# Editing a nanobody interface with a bacterial calcium-binding protein

## The starting interface

The starting design was a 116-residue nanobody (VHH) that sat against strands and a loop of a bacterial calcium-binding protein. Every structure and every effect on binding described here was predicted by computation, not measured.

Target sequence: MPQLVHTPNSQLAGLFTMMEDNLRLPFETEIFGLKVTVERIDLTEGDEIVAVCKRSGKRQKVPILDLSLPSPPPEGAEWIAAYRYWRRGLQ

Starting binder sequence: EVQLVESGGGLVQPGRSLTLSCAASGFTLSGADAGWYRQAPGKQRELVAAIVGESLNYADSVKGRFTISRDNAKNSIYLQMNSLRPEDTALYYCAALVEEDERIYWGQGTQVTVSS

This is the structural model for those sequences.
């Protein structure tokens, strides 16, 4: 069990915790030119941070890195940038 | 495996036309929200044109010049770009929301350069 302390999942959990604590929610953005509301974030079993978005009465989990940020970005958006940078390092 | 593959980019003179193509595999594009985004150096990726349900959405800067279309038999979308301007120079990406994966997939992009 000690190996879990040194895995990407451990770093991802830290990034998720910082994002969860600091990202101002809800915020609005657009997907394909339609407004969506980001209501919360989740960490999936596939080790991906997703945004829980509402559009037209439905909720969808969309990878947070696939969303355009509004201008100005929400408070705490620097943690989305940190997550993007961390994901690039996994390449 | 889901893939989106763009083609049709190139170097063209201002005022000319290009058609971009995006072929989808691993999912059915019919009924999917899909479209084109572009990114110029130093700028954010921006929406160009999209098909969402039965609606078409265009960026203001391309309205009247660009047309998005879908050919379900070829599982493809297209971007007809007329009256090209130097400011249209960018890497153009195809994107689609795959509902069963709850995820937007992106192609690798095709470069459009509009220069004299």
């Amino acid at each position: 069990m000690p190996q879990l302390v040194h895995t990407p999942n451990s770093q991802l959990a830290g990034l998720f915790t910082m994002m969860e604590d600091n990202l101002r929610l809800p915020f609005e953005t657009e997907i394909f030119g339609l407004k969506v509301t980001v209501e919360r974030i989740d960490l999936t079993e596939g080790d991906e941070i997703v945004a829980v978005c509402k559009r037209s009465g439905k909720r969808q989990k969309v990878p947070i890195l696939d969303l355009s940020l509004p201008s100005p970005p929400p408070e705490g958006a620097e943690w989305i940038a940190a997550y993007r940078y961390w994901r690039r390092g996994l390449q | 495996e889901v893939q989106l593959v763009e083609s049709g980019g190139g170097l063209v003179q201002p005022g000319r036309s290009l058609t971009l193509s995006c072929a989808a595999s691993g999912f059915t594009l019919s009924g999917a929200d899909a479209g084109w985004y572009r990114q110029a150096p130093g700028k954010q990726r921006e929406l160009v044109a999209a098909i969402v349900g039965e609606s078409l959405n265009y960026a203001d800067s391309v309205k009247g010049r660009f047309t998005i279309s879908r050919d379900n038999a070829k599982n493809s979308i297209y971007l007809q770009m007329n009256s090209l301007r130097p400011e249209d120079t960018a890497l153009y990406y195809c994107a689609a929301l795959v509902e069963e994966d709850e995820r937007i997939y992106w192609g690798q992009g095709t470069q459009v350069t509009v220069s004299s």

Numbering runs sequentially along each chain and follows no antibody scheme. The target's loop residue Phe32 lay among binder residues Asp33, Tyr37, Leu47, Ala50, Val52 and Ala95, with its backbone hydrogen bonded to the binder's Tyr37 and Asn57. Binder Asp33 also formed a salt bridge with target Arg55. In CDR3, Leu97 rested against target Gln60, and Arg103 paired with target Glu48. Each new design was built from the best one so far, called the parent, and compared with it.

## CDR2 and CDR3 around the target loop

The CDR2 edit p.Ala50Met was predicted to be very harmful. The parent's Ala50 had lain against target Phe32, whereas the methionine design could not be placed reliably on the target. The longer side chain may have taken space needed by the aromatic ring.

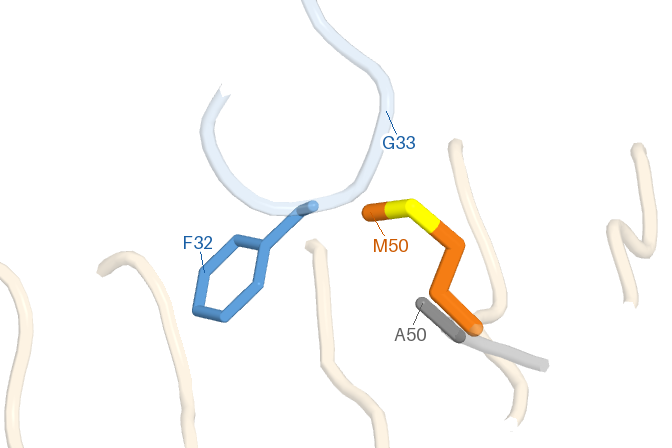
The p.Ala50Met edit beside target Phe32 and Gly33, with the old side chain in gray, the new one in orange and target residues in blue. Dashes in these pictures mark polar contacts in a single prediction; the text goes by what most predictions agree on, which may be fewer bonds.

In CDR3, p.Glu99Gln was predicted to be neutral. Both glutamate and glutamine only grazed target Lys58, which suggested that the negative charge contributed little there.

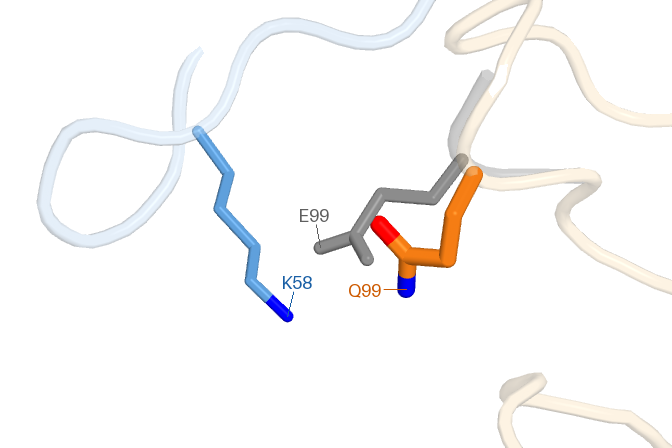
The p.Glu99Gln edit near target Lys58, with the parent laid onto the new pose.

Combining p.Ala50Asn + p.Ile104Lys was predicted to do severe harm. In the parent, Ala50 had contacted target Phe32, and Ile104 had lightly brushed target Ile31, Val62 and Asp66. No dependable binding arrangement emerged for the new design. Crowding at binder position 50 would fit the methionine result, but a charge near hydrophobic target residues could also have been costly, and the two effects could not be separated.

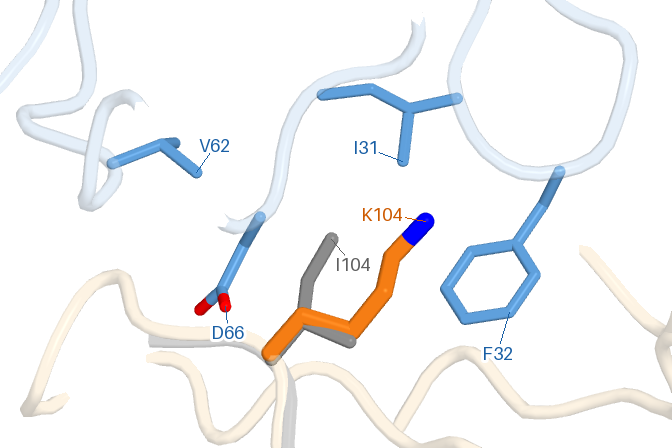
The p.Ile104Lys edit, laid onto the parent's pose, among target Ile31, Phe32, Val62 and Asp66.

For p.Asn57Leu, the predicted effect was harmful. Leucine settled against target Gly33 and Leu34, but its side chain could not reproduce asparagine's hydrogen bond to the target's Phe32 backbone. The added packing apparently did not repay the loss of that polar contact.

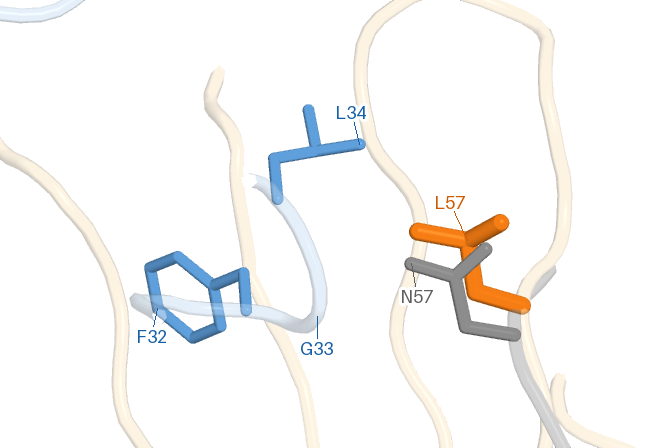
The p.Asn57Leu edit beside target Phe32, Gly33 and Leu34.

## The base of CDR3

The edit p.Ala95Asp was predicted to be harmless, though it offered no gain. Aspartate lay against target Phe32 as alanine had. Binder Ile104 also gained contact with that ring and a backbone-to-backbone hydrogen bond with target Lys61. These additions may have offset the cost of placing a charge beside a nonpolar ring. The parent was retained.

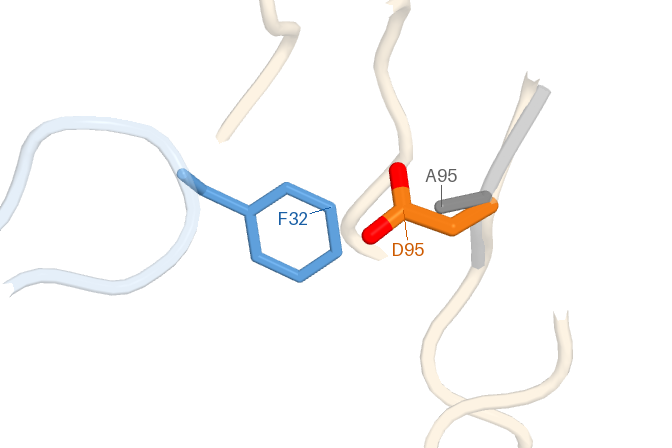
The p.Ala95Asp edit next to target Phe32, with the parent superimposed on the new pose.

Little change was predicted for p.Ala96Tyr + p.Leu97Gln. Binder residue 96 stayed at the fringe of target Phe32 despite its added bulk, while residue 97 exchanged contact with target Gln60 for contact with Phe32. Framework Gln44 also reached target Ser68. The rearrangement brought no net advantage, and neither edit was kept.

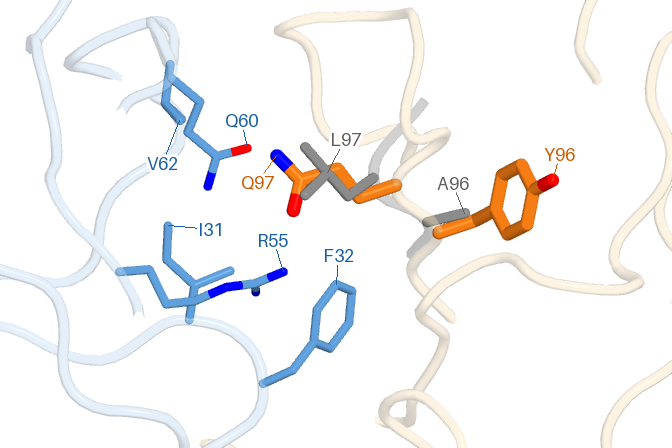
The p.Ala96Tyr + p.Leu97Gln edits with target Ile31, Phe32, Arg55, Gln60 and Val62.

Removing one carbon through p.Ile104Val was predicted to be helpful, and this design became the parent. Where isoleucine had made only glancing contacts, valine packed against target Phe32 and Val62, and its backbone hydrogen bonded to that of target Lys61. The neighbouring binder residues Glu102 and Arg103 gained contacts with target Arg59 and Lys61, respectively. The smaller side chain probably let this whole stretch of CDR3 lie closer to the target strand.

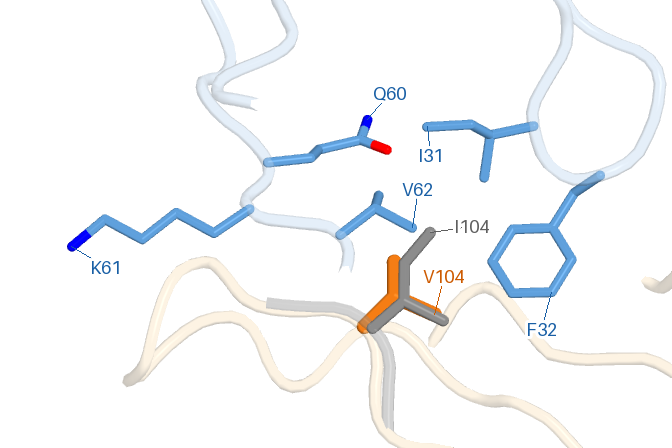
The p.Ile104Val edit near target Phe32, Lys61 and Val62, with the earlier binder laid onto the new pose.

## CDR1 and the CDR3 contacts along the target strand

In CDR1, p.Ala34Thr was predicted to make no appreciable difference. Threonine, like alanine, hardly reached target Phe32. A new contact between framework Gln44 and target Leu69 brought no evident benefit, and the parent stayed unchanged.

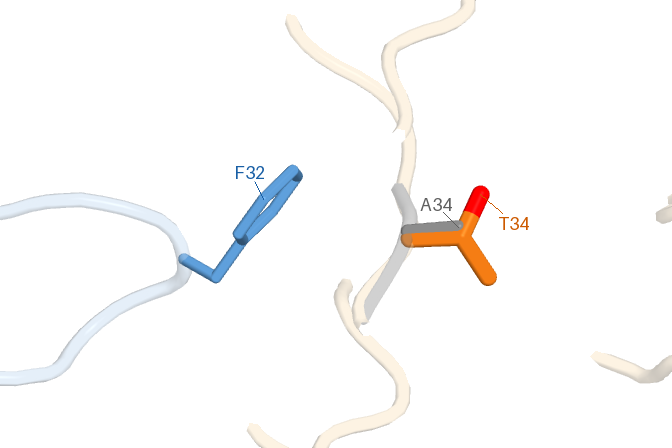
The p.Ala34Thr edit near target Phe32.

The design carrying p.Val104Leu showed a harmful predicted effect. Leucine still met target Phe32 and Val62, but the backbone hydrogen bond with target Lys61 disappeared. Its greater reach may have held the two backbones apart, and it also lacked the beta branching that suits valine to an extended chain.

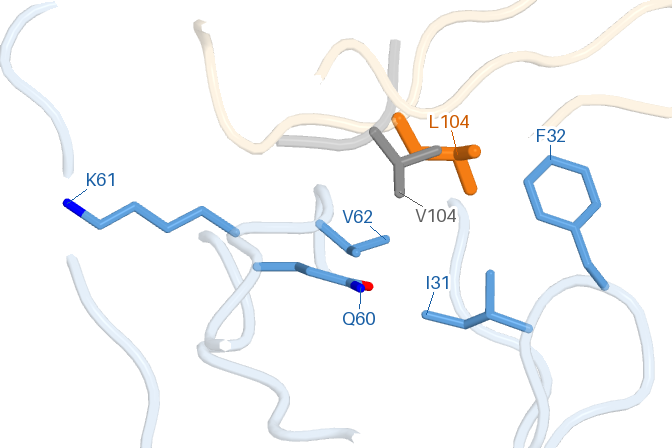
The p.Val104Leu edit among target Ile31, Phe32, Gln60, Lys61 and Val62.

Together, p.Ala34Thr + p.Leu97Tyr were predicted to be helpful, and both passed into the new parent. Tyr97 preserved leucine's packing against target Gln60 and added a hydrogen bond to the backbone of target Arg59, while Thr34 remained marginal to target Phe32. Because the threonine edit alone had been neutral in the same parent, tyrosine was the likely source of the gain, offering a ring for packing and a hydroxyl for bonding.

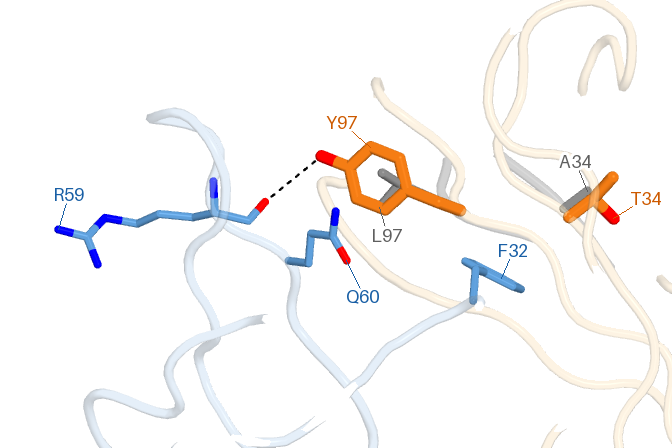
The p.Ala34Thr + p.Leu97Tyr edits with target Phe32, Arg59 and Gln60.

A further CDR1 edit, p.Thr34Leu, was predicted to be harmful. Neither side chain did more than skim target Phe32, so direct contacts did not explain the result. Elsewhere, binder Tyr97 gained contact with that ring, and binder Arg103 lost its packing against target Lys61. Leucine's bulk may therefore have acted indirectly by shifting CDR3.

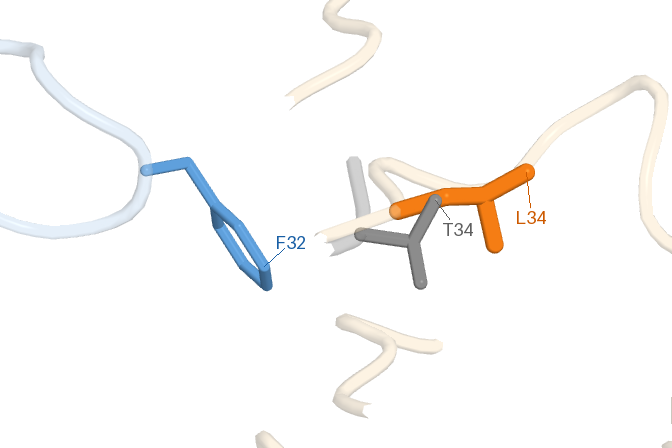
The binder's p.Thr34Leu edit beside target Phe32.

With p.Arg103Tyr, the predicted effect was helpful, and the edit was carried forward. Arginine had formed a salt bridge with target Glu48 and leaned against target Lys61. Tyrosine engaged Glu48 through a hydrogen bond instead, and lay against target Val50, Lys61 and Pro63. This patch seemed to reward broader nonpolar coverage with a polar tip more than it rewarded a charge pair.

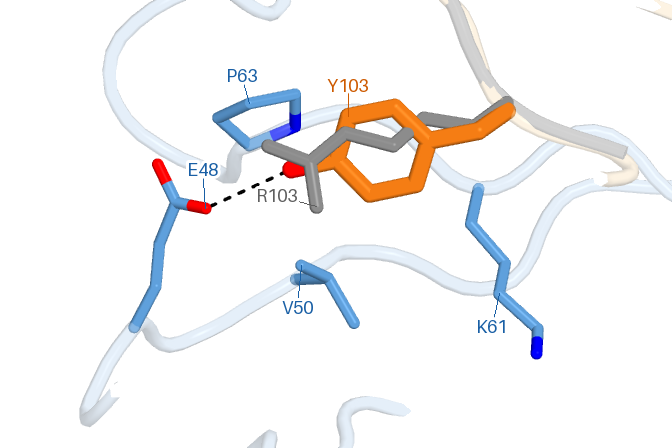
The p.Arg103Tyr edit among target Glu48, Val50, Lys61 and Pro63.

## Side chains near target Phe32 and Gln60

Adding a hydroxyl through p.Ala96Ser was predicted to be harmless but no improvement, and the edit was not kept. Serine had as little contact with target Phe32 as alanine did, in line with the peripheral role of the earlier tyrosine at this position.

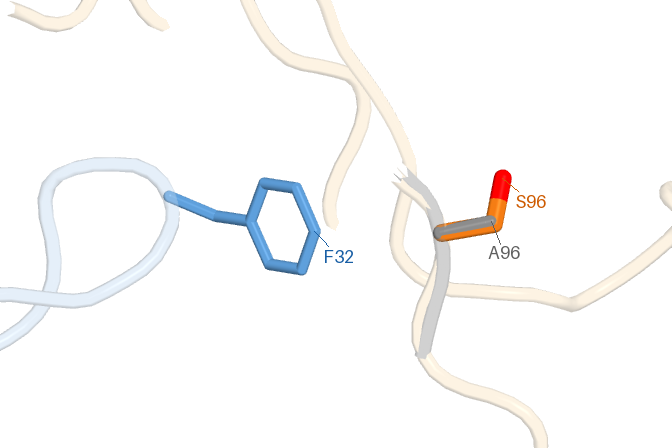
The p.Ala96Ser edit near target Phe32.

The edit p.Val104Trp was predicted to be strongly harmful. In this parent, valine had contacted target Val62 and bonded to the backbone of target Lys61. Tryptophan kept both interactions, added packing against target Ile31, Phe32 and Gln60, and hydrogen bonded to Gln60. However, binder Asp33 lost its packing against target Phe32, as did binder Glu102 against target Arg59. The large ring probably made its own contacts at the expense of the surrounding fit.

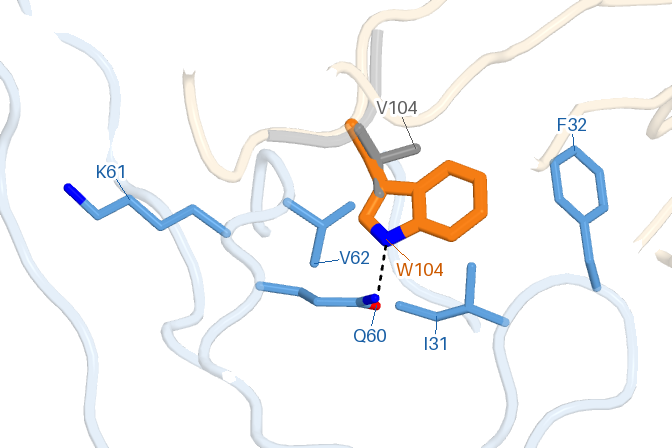
The p.Val104Trp edit with target Ile31, Phe32, Gln60, Lys61 and Val62.

The pair p.Thr34Ser + p.Glu54Asp was predicted to be neutral, leaving the parent in place. Serine, like threonine, only brushed target Phe32, and neither acidic residue at CDR2 position 54 held a lasting contact with the target.

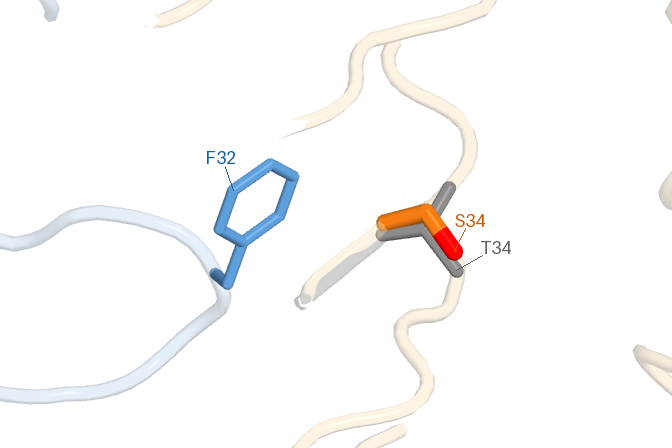
The p.Thr34Ser edit next to target Phe32.

For p.Tyr97His, a large harmful effect was predicted. Histidine contacted target Phe32 and Gln60 and hydrogen bonded to the latter, but tyrosine's bond to the target's Arg59 backbone was gone. Binder Glu102 also lost both its packing and its salt bridge with Arg59. The shorter ring presumably could not span the same distance, which may have loosened the neighbouring contacts.

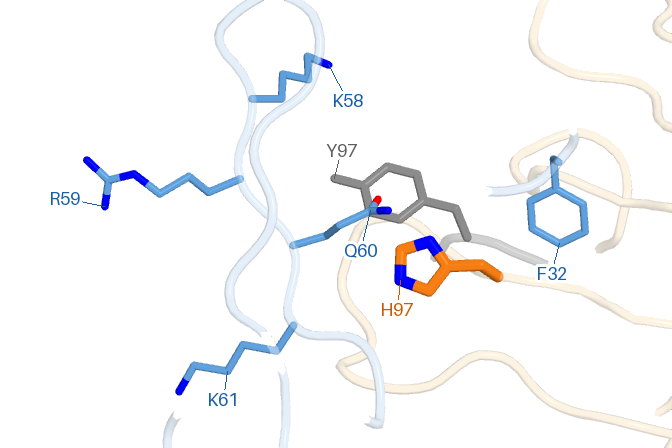
The p.Tyr97His edit among target Phe32, Lys58, Arg59, Gln60 and Lys61.

## The interface as a whole

The best design carried p.Ala34Thr + p.Leu97Tyr + p.Arg103Tyr + p.Ile104Val. It was predicted to be far better than the starting design, and its interface was modelled with confidence.

Final binder sequence: EVQLVESGGGLVQPGRSLTLSCAASGFTLSGADTGWYRQAPGKQRELVAAIVGESLNYADSVKGRFTISRDNAKNSIYLQMNSLRPEDTALYYCAAYVEEDEYVYWGQGTQVTVSS

Target Phe32 remained enclosed by the binder, while the backbones of CDR3 residues Glu102 and Val104 both bonded to that of target Lys61. The framework extended the interface: Gln44 engaged target Leu69, Arg45 formed a salt bridge with target Asp66, and Trp106 rested against target Pro63 and Asp66.

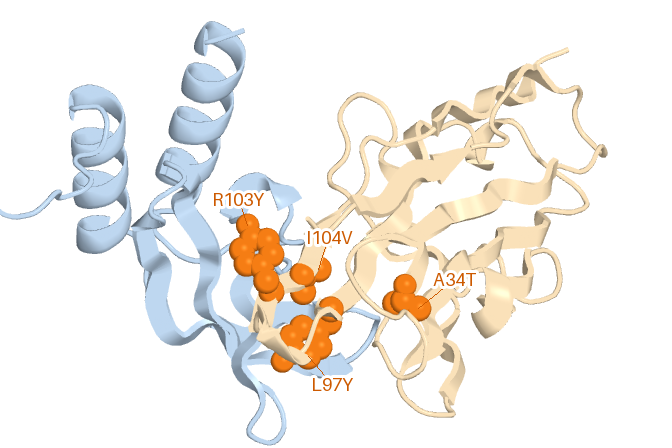
The whole final complex, with the target in pale blue, the binder in pale orange and side chains that differ from the start as orange spheres.

Overall, the predictions favored a binder that cradled target Phe32 and laid CDR3 closely along the target strand from Arg59 to Pro63. Around the ring, they favored a small alanine at binder position 50 and a hydrogen-bonding asparagine at 57. The binder's Asp33, Tyr37 and Leu47 also lined this site but were never varied. Along the strand, they favored a tyrosine at binder position 97 to reach the target backbone, another at 103 to combine packing with a bond to target Glu48, and a compact valine at 104.

Binder positions 54, 95, 96 and 99 tolerated the edits tried, and position 34 accepted small side chains. The predictions argued against added bulk at 50, leucine at 34 or 57, histidine at 97, and leucine or tryptophan at 104. A side chain that made more contacts of its own was not favored when other binder residues lost theirs.